User: What surface of the target, a bacterial DUF433 domain-containing protein, does this antibody Fv cover?

Target: MQFARITTNPQKMGGVPCIRSLRIPVTTVFGMFADGMRDQEILQALPDLEAEDIQEVLQYVATTLRVNSEAQGLKEVVQQTVKETMNNVLKKEKITFLNL

Starting design: VH: EVQLVQSGAEVKKPGDSLKISCKGSGYTFTKFWIGWVRQKPGKGLEWMGIIFPGVSHIRYSPSSLGQVSISVDKSISTAYLQWSSLKASDTAMYYCARLPKPGSDPKNPENLEYWGQGTLVTVSS VL: QSVLTQPPSVSAAPGQKVTISCSGSNSNIRYGDVSWYQQLPETAPKLLIYEDDERPSGIPDRFSGSKSGTSATLGITGLQTGDEADYYCGTFEHFNLRIVFGTGTKVTVL

A model of the two together, with the target as the first chain:
């Protein structure tokens, strides 16, 4: 999972995912889509963006949602397996996924 | 020079309609977001909504949604705030502001935030 | 609705330093850019600080901003009688696409 146009910098906005070197969070762009703006309108409102940035935002959000959904399902399986199991189901090792 | 010039003070009664204006000059009006902020007597600043004039995209604050209308007339570089029926609780100073251009160099004065002078609206019986 | 909390007032003698706190949350202060505004009596707000700690041209360096966690701070050194005003913090909640202001702080020069 590599997103060349998505950066994180702890010194910028607490490390939220931003587009390239801009102080434009991924969530700002995604929120404009949720408001019903089309990609061409977003480019007008945020003229330092490129069309490829918008495509990568959508891929990044979709990937992040998928990873989070898979992590939630796995946590539930681990909890149920430990409760039901007679022995070594999943070991005491922590199971972690990337978070948003 | 970037300027936002607002319409004059208004004295109204509850139930009156009102449309106040904010005229932008010294910049390309359609390329910057305009926000409306109110300040009730003795109170702080409260965001009401923003509009991007280039495509007339509007986002209201929860307290303003359904209570007031934001619009623009691009041909005269003017943003509007409009009530169909004023309430006494609408008494406030109303500011327009041109928001900073996101992602642009903030040291460039063209990309900074600028405020209008305010429009005082008084609604009393 | 989200609100940034500021002390109602602070005061100091001319030449002294005051600081103004602005308390918020992860949804605004921690993960957003903080601005500060000066509102002199009977005037529109004026931008003092943007991007947490940057000054626009024409703002003297005795005005400073900082941020730690979910709190931001405006510092004013060399306090002058002309600094007597209301001061507001503000930020954009990019998770909610909302602009939020602080409750405001009145600075009194004694």
């Amino acid at each position: 999972m590599q997103f060349a146009r998505i950066t994180t910098n702890p010194q910028k906005m607490g490390g939220v995912p931003c587009i390239r070197s801009l102080r434009i969070p991924v969530t700002t762009v995604f929120g404009m889509f949720a408001d019903g703006m089309r990609d061409q309108e977003i480019l007008q409102a945020l003229p330092d963006l490129e069309a490829e940035d918008i495509q990568e935002v959508l891929q990044y959000v979709a990937t992040t949602l998928r990873v989070n959904s898979e992590a939630q399902g796995l946590k539930e399986v681990v909890q149920q397996t430990v409760k039901e199991t007679m022995n070594n189901v999943l070991k005491k090792e922590k199971i972690t996924f990337l978070n948003l | 020079e970037v300027q936002l010039v607002q319409s004059g003070a208004e004295v109204k009664k509850p139930g009156d309609s009102l449309k106040i204006s904010c005229k932008g000059s010294g910049y390309t009006f359609t390329k910057f977001w305009i926000g409306w902020v109110r300040q009730k007597p003795g109170k702080g600043l409260e965001w009401m909504g923003i509009i991007f004039p280039g495509v007339s995209h509007i986002r209201y604050s929860p307290s303003s949604l359904g209570q007031v209308s934001i619009s623009v007339d691009k041909s005269i570089s003017t943003a509007y705030l409009q009530w169909s029926s004023l309430k006494a609780s609408d008494t406030a100073m109303y500011y327009c502001a041109r928001l900073p251009k996101p992602g642009s160099d903030p040291k460039n004065p063209e990309n900074l935030e600028y405020w209008g002078q305010g429009t005082l609206v008084t609604v009393s019986s | 609705q989200s609100v940034l909390t500021q002390p109602p007032s602070v005061s100091a003698a001319p030449g002294q330093k005051v600081t103004i706190s602005c308390s918020g949350s992860n949804s605004n202060i921690r993960y957003g850019d903080v601005s500060w505004y000066q509102q002199l009596p009977e005037t529109a707000p004026k931008l003092l600080i943007y991007e947490d700690d940057e000054r626009p041209s024409g703002i003297p360096d005795r005005f400073s901003g900082s941020k730690s966690g979910t709190s931001a701070t405006l510092g004013i050194t060399g306090l002058q009688t002309g600094d007597e005003a209301d001061y507001y913090c503000g930020t954009f909640e990019h998770f909610n696409l909302r602009i939020v202001f602080g409750t405001g702080t009145k600075v009194t020069v004694l």

Model: It covers a helical patch including Thr28, Asp35 and Ala45, flanked by loops carrying Met13, Arg23 and Asp48. Every structure and binding effect here is predicted, not measured. Numbering is sequential along each chain. Antibody residues are marked heavy-chain or light-chain, and the rest are the target's. Each variant is compared with the baseline, the best design so far.

User: Is the heavy-chain Pro102 to Met variant worse at binding than the baseline?

Model: No, it is predicted to be equivalent, so the baseline stays. Either side chain in this CDR-H3 position rests against the hydrophobic Leu46.

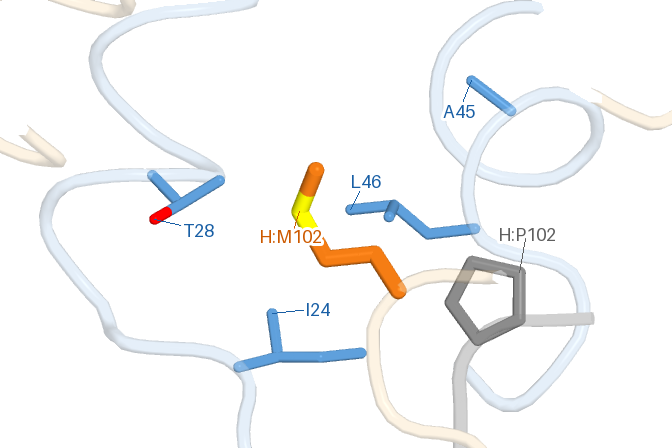
Heavy-chain Pro102 to Met near Thr28 and Leu46, with the old side chain gray, the new one orange and target residues blue. These views use one predicted model apiece and draw its polar contacts as dashes; the text follows the consensus of the predictions, so the two can differ.

User: What would you expect from heavy-chain Phe52 to Gln and Gly54 to Arg, with light-chain Asp33 to His?

Model: Expect much weaker binding, with no reliable pose to inspect. Heavy-chain Phe52 lies against Gln44 and Ala45, heavy-chain Gly54 grazes Gln44, and light-chain Asp33 forms a salt bridge with Arg23. Losing the ring or the charge could matter, as could the added bulk.

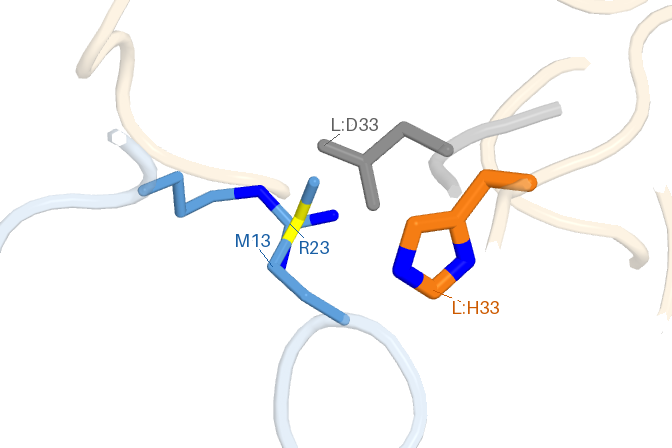
Light-chain Asp33 to His, with Met13 and Arg23.

User: Are heavy-chain Pro102 to Ile and Gly103 to Ile, with light-chain His94 to Leu, tolerated?

Model: No, predicted affinity falls sharply, and the pose is uncertain. Leucine cannot reproduce the hydrogen bond from light-chain His94 to Thr27, and isoleucine may crowd the spot where heavy-chain Gly103 skims Ile24. No single mutation can be blamed.

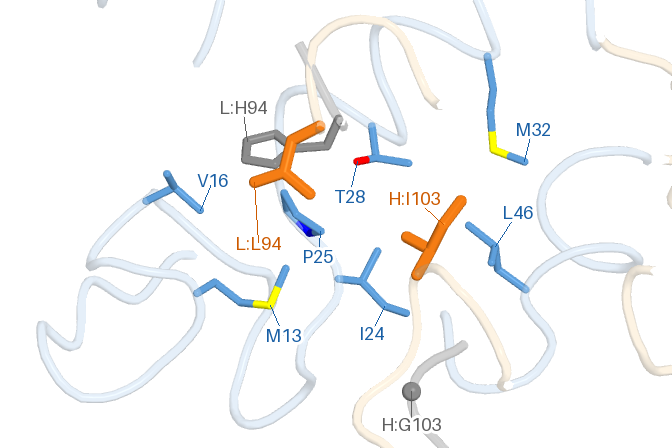
Light-chain His94 to Leu and heavy-chain Gly103 to Ile, with Val16, Ile24 and Pro25.

User: Evaluate light-chain Glu51 to Asp, Phe92 to Tyr and Phe95 to Trp.

Model: There is no discernible effect on predicted affinity, and none is kept. The shorter acid still pairs with Arg23, the tyrosine remains at the fringe of Thr28, and the tryptophan has less contact with Thr27 than phenylalanine does.

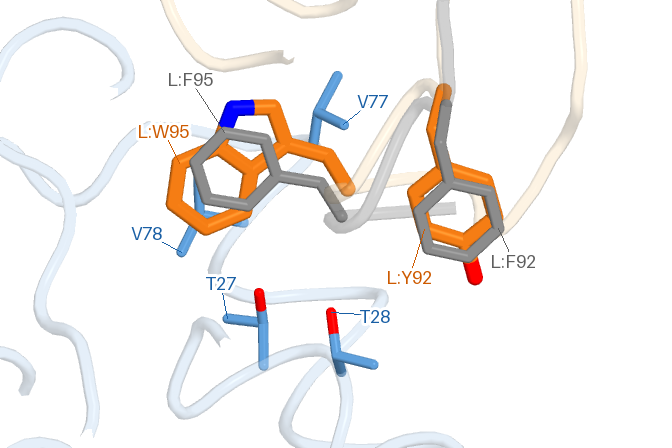
Light-chain Phe95 to Trp and Phe92 to Tyr near Thr27 and Thr28, with the old binder overlaid on the new pose.

User: Is heavy-chain Ser104 to Arg worse than the baseline?

Model: No, it is predicted to bind better and becomes the baseline. Serine offers Asp48 a hydrogen bond, while arginine lies against it and forms a salt bridge. That charge pairing probably explains the gain.

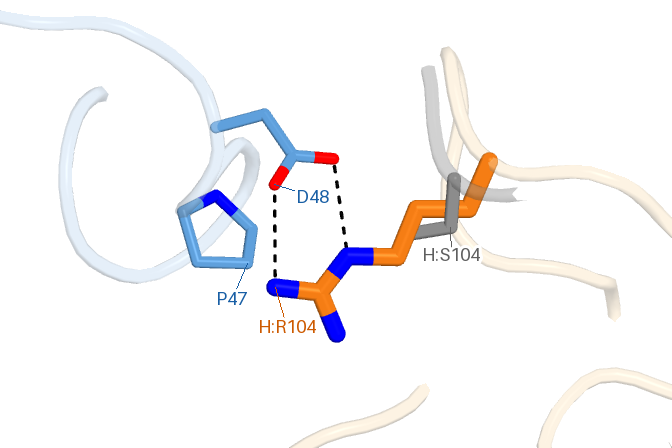
Heavy-chain Ser104 to Arg, with Pro47 and Asp48.

User: What would you expect from heavy-chain Lys101 to Gln and Pro102 to Ile, with light-chain Tyr31 to Asn?

Model: Expect stronger binding, probably, and all three carry forward. The isoleucine keeps Leu46 and also reaches Thr28, while the glutamine, like lysine, only brushes Pro47. The asparagine keeps Val16 but gives up Gly14, and light-chain His94 switches its hydrogen bond from Thr27 to Thr28. The added packing may help, though the mutations share the credit.

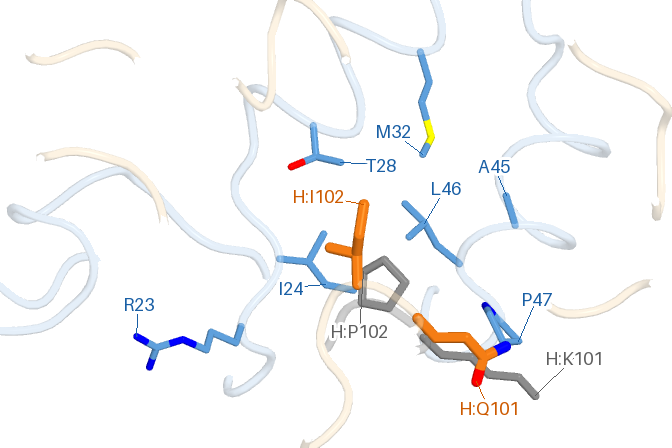
Heavy-chain Pro102 to Ile and Lys101 to Gln, with Thr28, Leu46 and Pro47.

User: Are heavy-chain Val55 to Ile and light-chain Gly32 to Arg and Asp33 to Ser tolerated?

Model: No, the predicted loss is large. Isoleucine meets Glu41 as valine does, but serine abandons the salt bridge to Arg23, and the new arginine finds no stable partner. Making CDR-L1 more positive near Arg23 is a plausible cause.

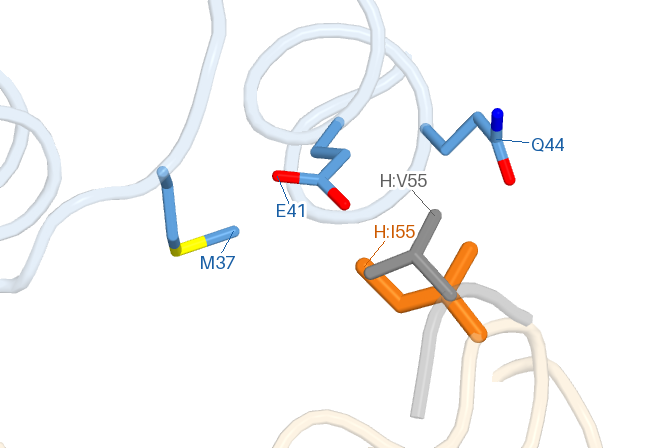
Heavy-chain Val55 to Ile, with Met37, Glu41 and Gln44.

User: Evaluate heavy-chain Val55 to Ile with heavy-chain Leu112 to Gln.

Model: Predicted affinity increases, and both join the baseline. The isoleucine still touches Glu41 and neither residue at heavy-chain 112 engages the target, so the contacts leave the gain unexplained. The previous loss now points toward the light-chain pair.

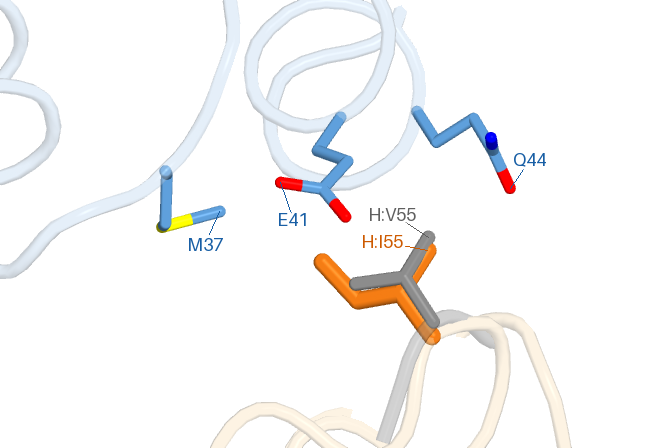
Heavy-chain Val55 to Ile beside Glu41 and Gln44.

User: Is heavy-chain Asp105 to Ser worse than the baseline?

Model: No, it is equivalent in the prediction and is not kept. Neither side chain makes lasting contact with the target.

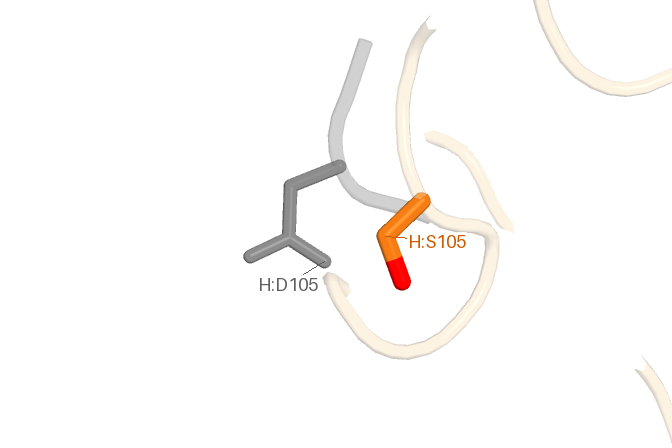
Heavy-chain Asp105 to Ser, with no target residue close enough to show.

User: What would you expect from heavy-chain Ile102 to Pro and Arg104 to Gly?

Model: Expect weaker binding, likely. Proline still meets Leu46, but glycine has no side chain to pair with Asp48. The lost salt bridge is the likelier cause, although both mutations may contribute.

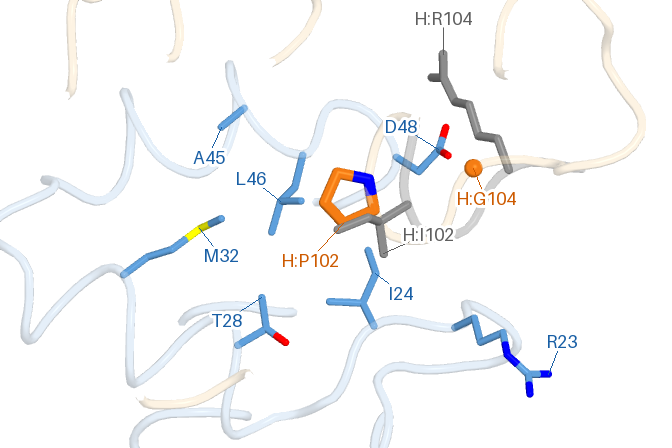
Heavy-chain Ile102 to Pro and Arg104 to Gly, with Leu46 and Asp48.

User: Are heavy-chain Lys107 to Glu and light-chain Pro56 to Leu tolerated?

Model: Yes, and predicted affinity even improves, making this the new baseline. Neither position has a steady hold on the target before or after, so contacts cannot account for it.

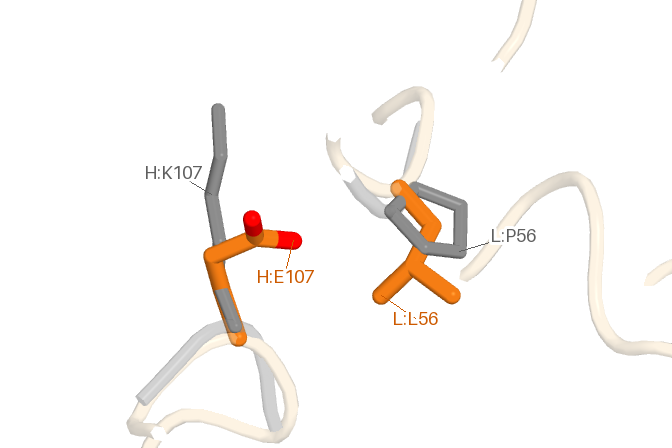
Heavy-chain Lys107 to Glu and light-chain Pro56 to Leu, with no target residue close enough to show.

User: Evaluate heavy-chain Gly103 to Ser with light-chain Phe95 to Val.

Model: Predicted affinity decreases. Serine gains contact with Ile24 and a hydrogen bond to Asp48, but valine touches Thr27 instead of covering Phe30 and Gly31. Heavy-chain Ile102 and light-chain His94 also stop packing against Thr28. The new bond apparently cannot offset these losses.

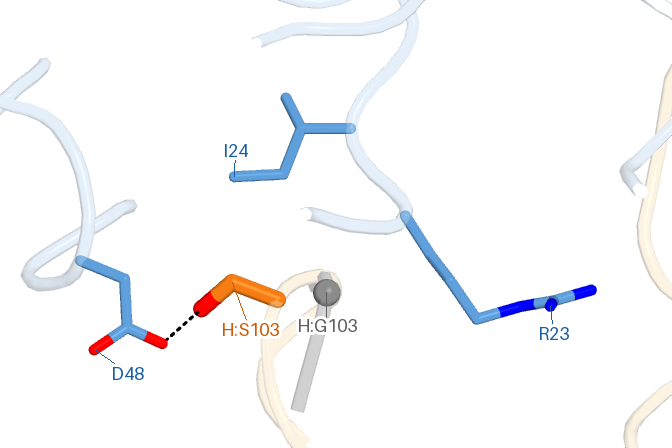
Heavy-chain Gly103 to Ser, with Arg23, Ile24 and Asp48.

User: Is heavy-chain His57 to Lys with heavy-chain Arg104 to His worse than the baseline?

Model: Yes, it is predicted to be worse. Lysine keeps the contacts with Asp35 and Met37 and adds a salt bridge to Asp35. The new histidine, mostly uncharged, reduces the Asp48 salt bridge to a hydrogen bond and loses Pro47. This suggests the charge facing Asp48 is worth more than another at Asp35.

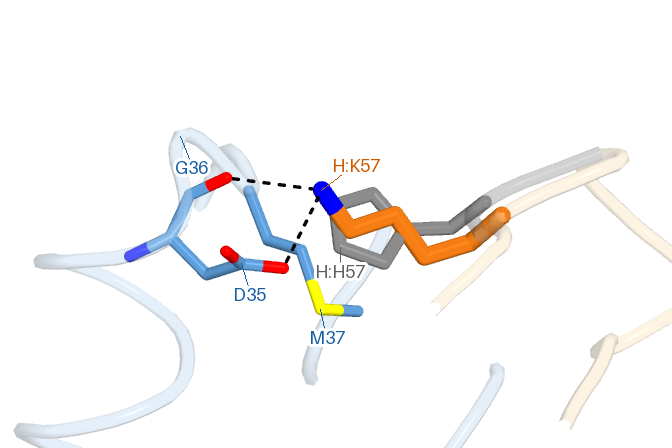
Heavy-chain His57 to Lys, with Asp35, Gly36 and Met37.

User: What would you expect from heavy-chain Arg59 to Gly with light-chain His94 to Tyr?

Model: Expect binding to weaken. Glycine removes a salt bridge to Asp35, while tyrosine keeps Pro25 and gains Met13 but forfeits the hydrogen bond to Thr28. Either polar loss could be responsible.

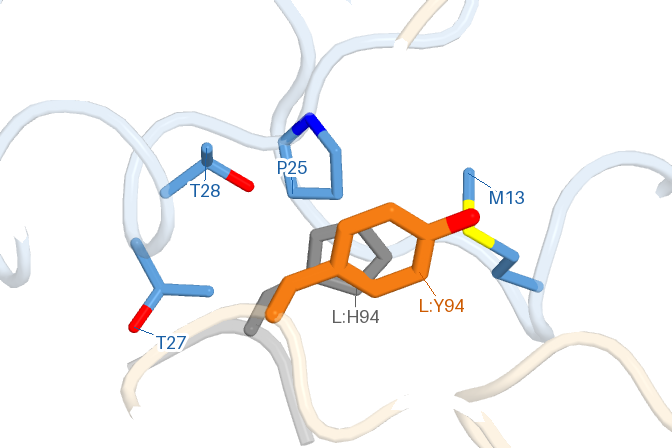
Light-chain His94 to Tyr, with Met13, Pro25 and Thr28.

User: Are heavy-chain Gly103 to Ser and light-chain Arg30 to Tyr and Gly32 to Asp tolerated?

Model: No, predicted affinity drops steeply. Serine again bonds to Asp48, and again heavy-chain Ile102 loses Thr28. Tyrosine touches Gly14, but the backbone hydrogen bond there disappears, and the aspartate finds no partner. Glycines permit unusual backbone shapes, so replacing them may distort these loops.

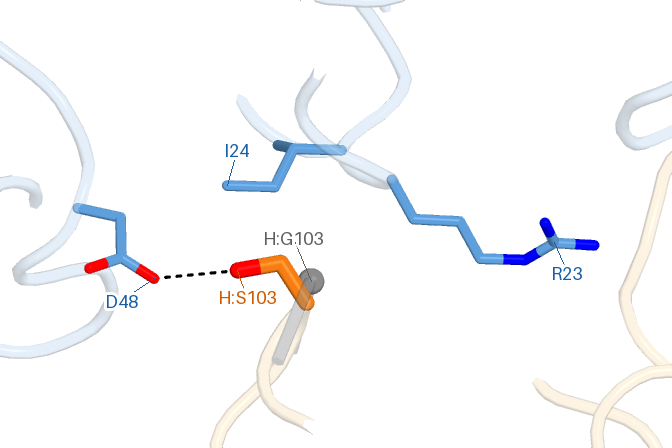
Heavy-chain Gly103 to Ser beside Arg23, Ile24 and Asp48.

User: Evaluate heavy-chain Gly103 to Leu with light-chain Leu97 to Tyr.

Model: Predicted affinity decreases greatly. The new leucine only grazes Ile24. Tyrosine keeps Met32 and hydrogen-bonds to Asp35 but leaves Gly31, and packing around Thr28 is lost. Every variant replacing heavy-chain Gly103 fares worse, hinting at a need for glycine, though each carries other mutations.

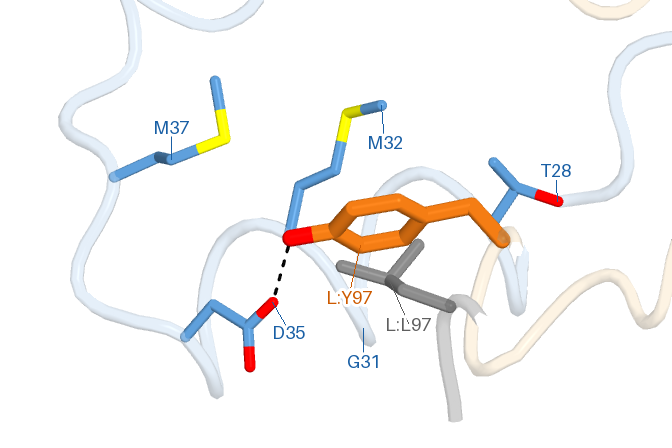
Light-chain Leu97 to Tyr, with Gly31, Met32 and Asp35.

User: Is light-chain Gly32 to Ile with light-chain Glu51 to Ser worse than the baseline?

Model: Yes, the prediction is for weaker binding. Serine gives up the salt bridge to Arg23, isoleucine gains no partner, and the backbone bond to Gly14 goes. Since aspartate is tolerated at light-chain 51, negative charge may be what matters there.

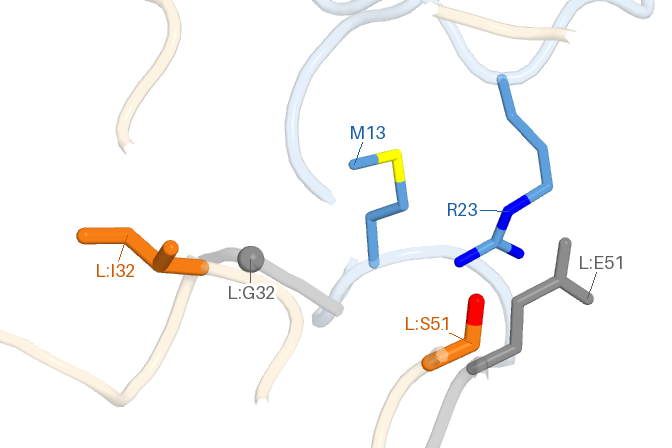
Light-chain Glu51 to Ser and Gly32 to Ile, with Met13 and Arg23.

User: What would you expect from light-chain Asn31 to Tyr?

Model: Expect roughly unchanged binding, so asparagine stays. Tyrosine keeps Val16 and regains Gly14 to no apparent benefit. The earlier gain involving this position therefore probably comes from the accompanying heavy-chain mutations.

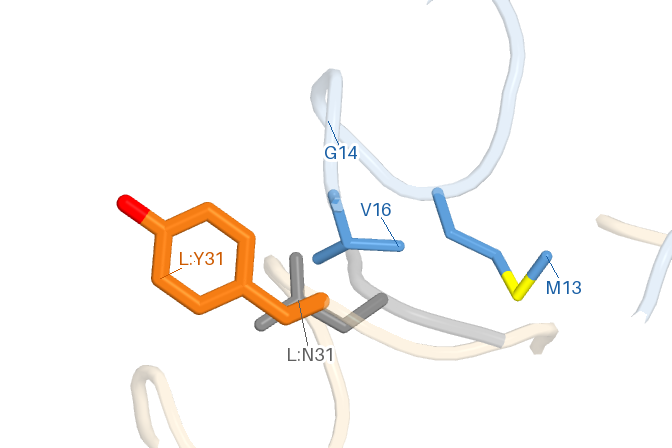
Light-chain Asn31 to Tyr, with Met13, Gly14 and Val16.

User: Which design is best overall?

Model: It carries heavy-chain Val55 to Ile, Lys101 to Gln, Pro102 to Ile, Ser104 to Arg, Lys107 to Glu and Leu112 to Gln, plus light-chain Tyr31 to Asn and Pro56 to Leu. It is predicted to bind far better than the start, with a confidently modelled interface.

Final design: VH: EVQLVQSGAEVKKPGDSLKISCKGSGYTFTKFWIGWVRQKPGKGLEWMGIIFPGISHIRYSPSSLGQVSISVDKSISTAYLQWSSLKASDTAMYYCARLPQIGRDPENPENQEYWGQGTLVTVSS VL: QSVLTQPPSVSAAPGQKVTISCSGSNSNIRNGDVSWYQQLPETAPKLLIYEDDERLSGIPDRFSGSKSGTSATLGITGLQTGDEADYYCGTFEHFNLRIVFGTGTKVTVL

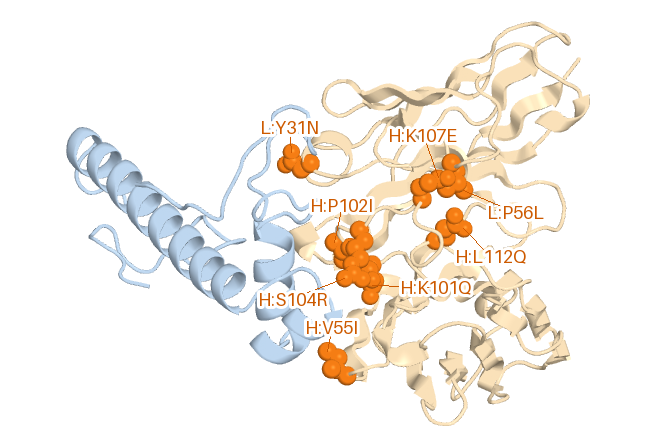
The final complex, with the target pale blue, the binder pale orange and side chains that differ from the start as orange spheres.

User: What does this target want from a binder?

Model: The predictions favor complementary charges around a packed center. The clearest case is heavy-chain Arg104 facing Asp48. They also favor keeping heavy-chain Arg59 against Asp35 and acids at light-chain 33 and 51 against Arg23.

Hydrophobic side chains supply the packing: heavy-chain Phe52 on Gln44 and Ala45, heavy-chain Ile102 between Thr28 and Leu46, and light-chain Phe95 and Leu97 along the helix around Gly31. Light-chain His94 adds a hydrogen bond to Thr28.

The predictions argue against removing those charges or replacing heavy-chain Gly103 and light-chain Gly32, though that evidence comes from combined mutations. An added hydrogen bond or salt bridge is no guarantee of better predicted binding when established contacts are lost with it.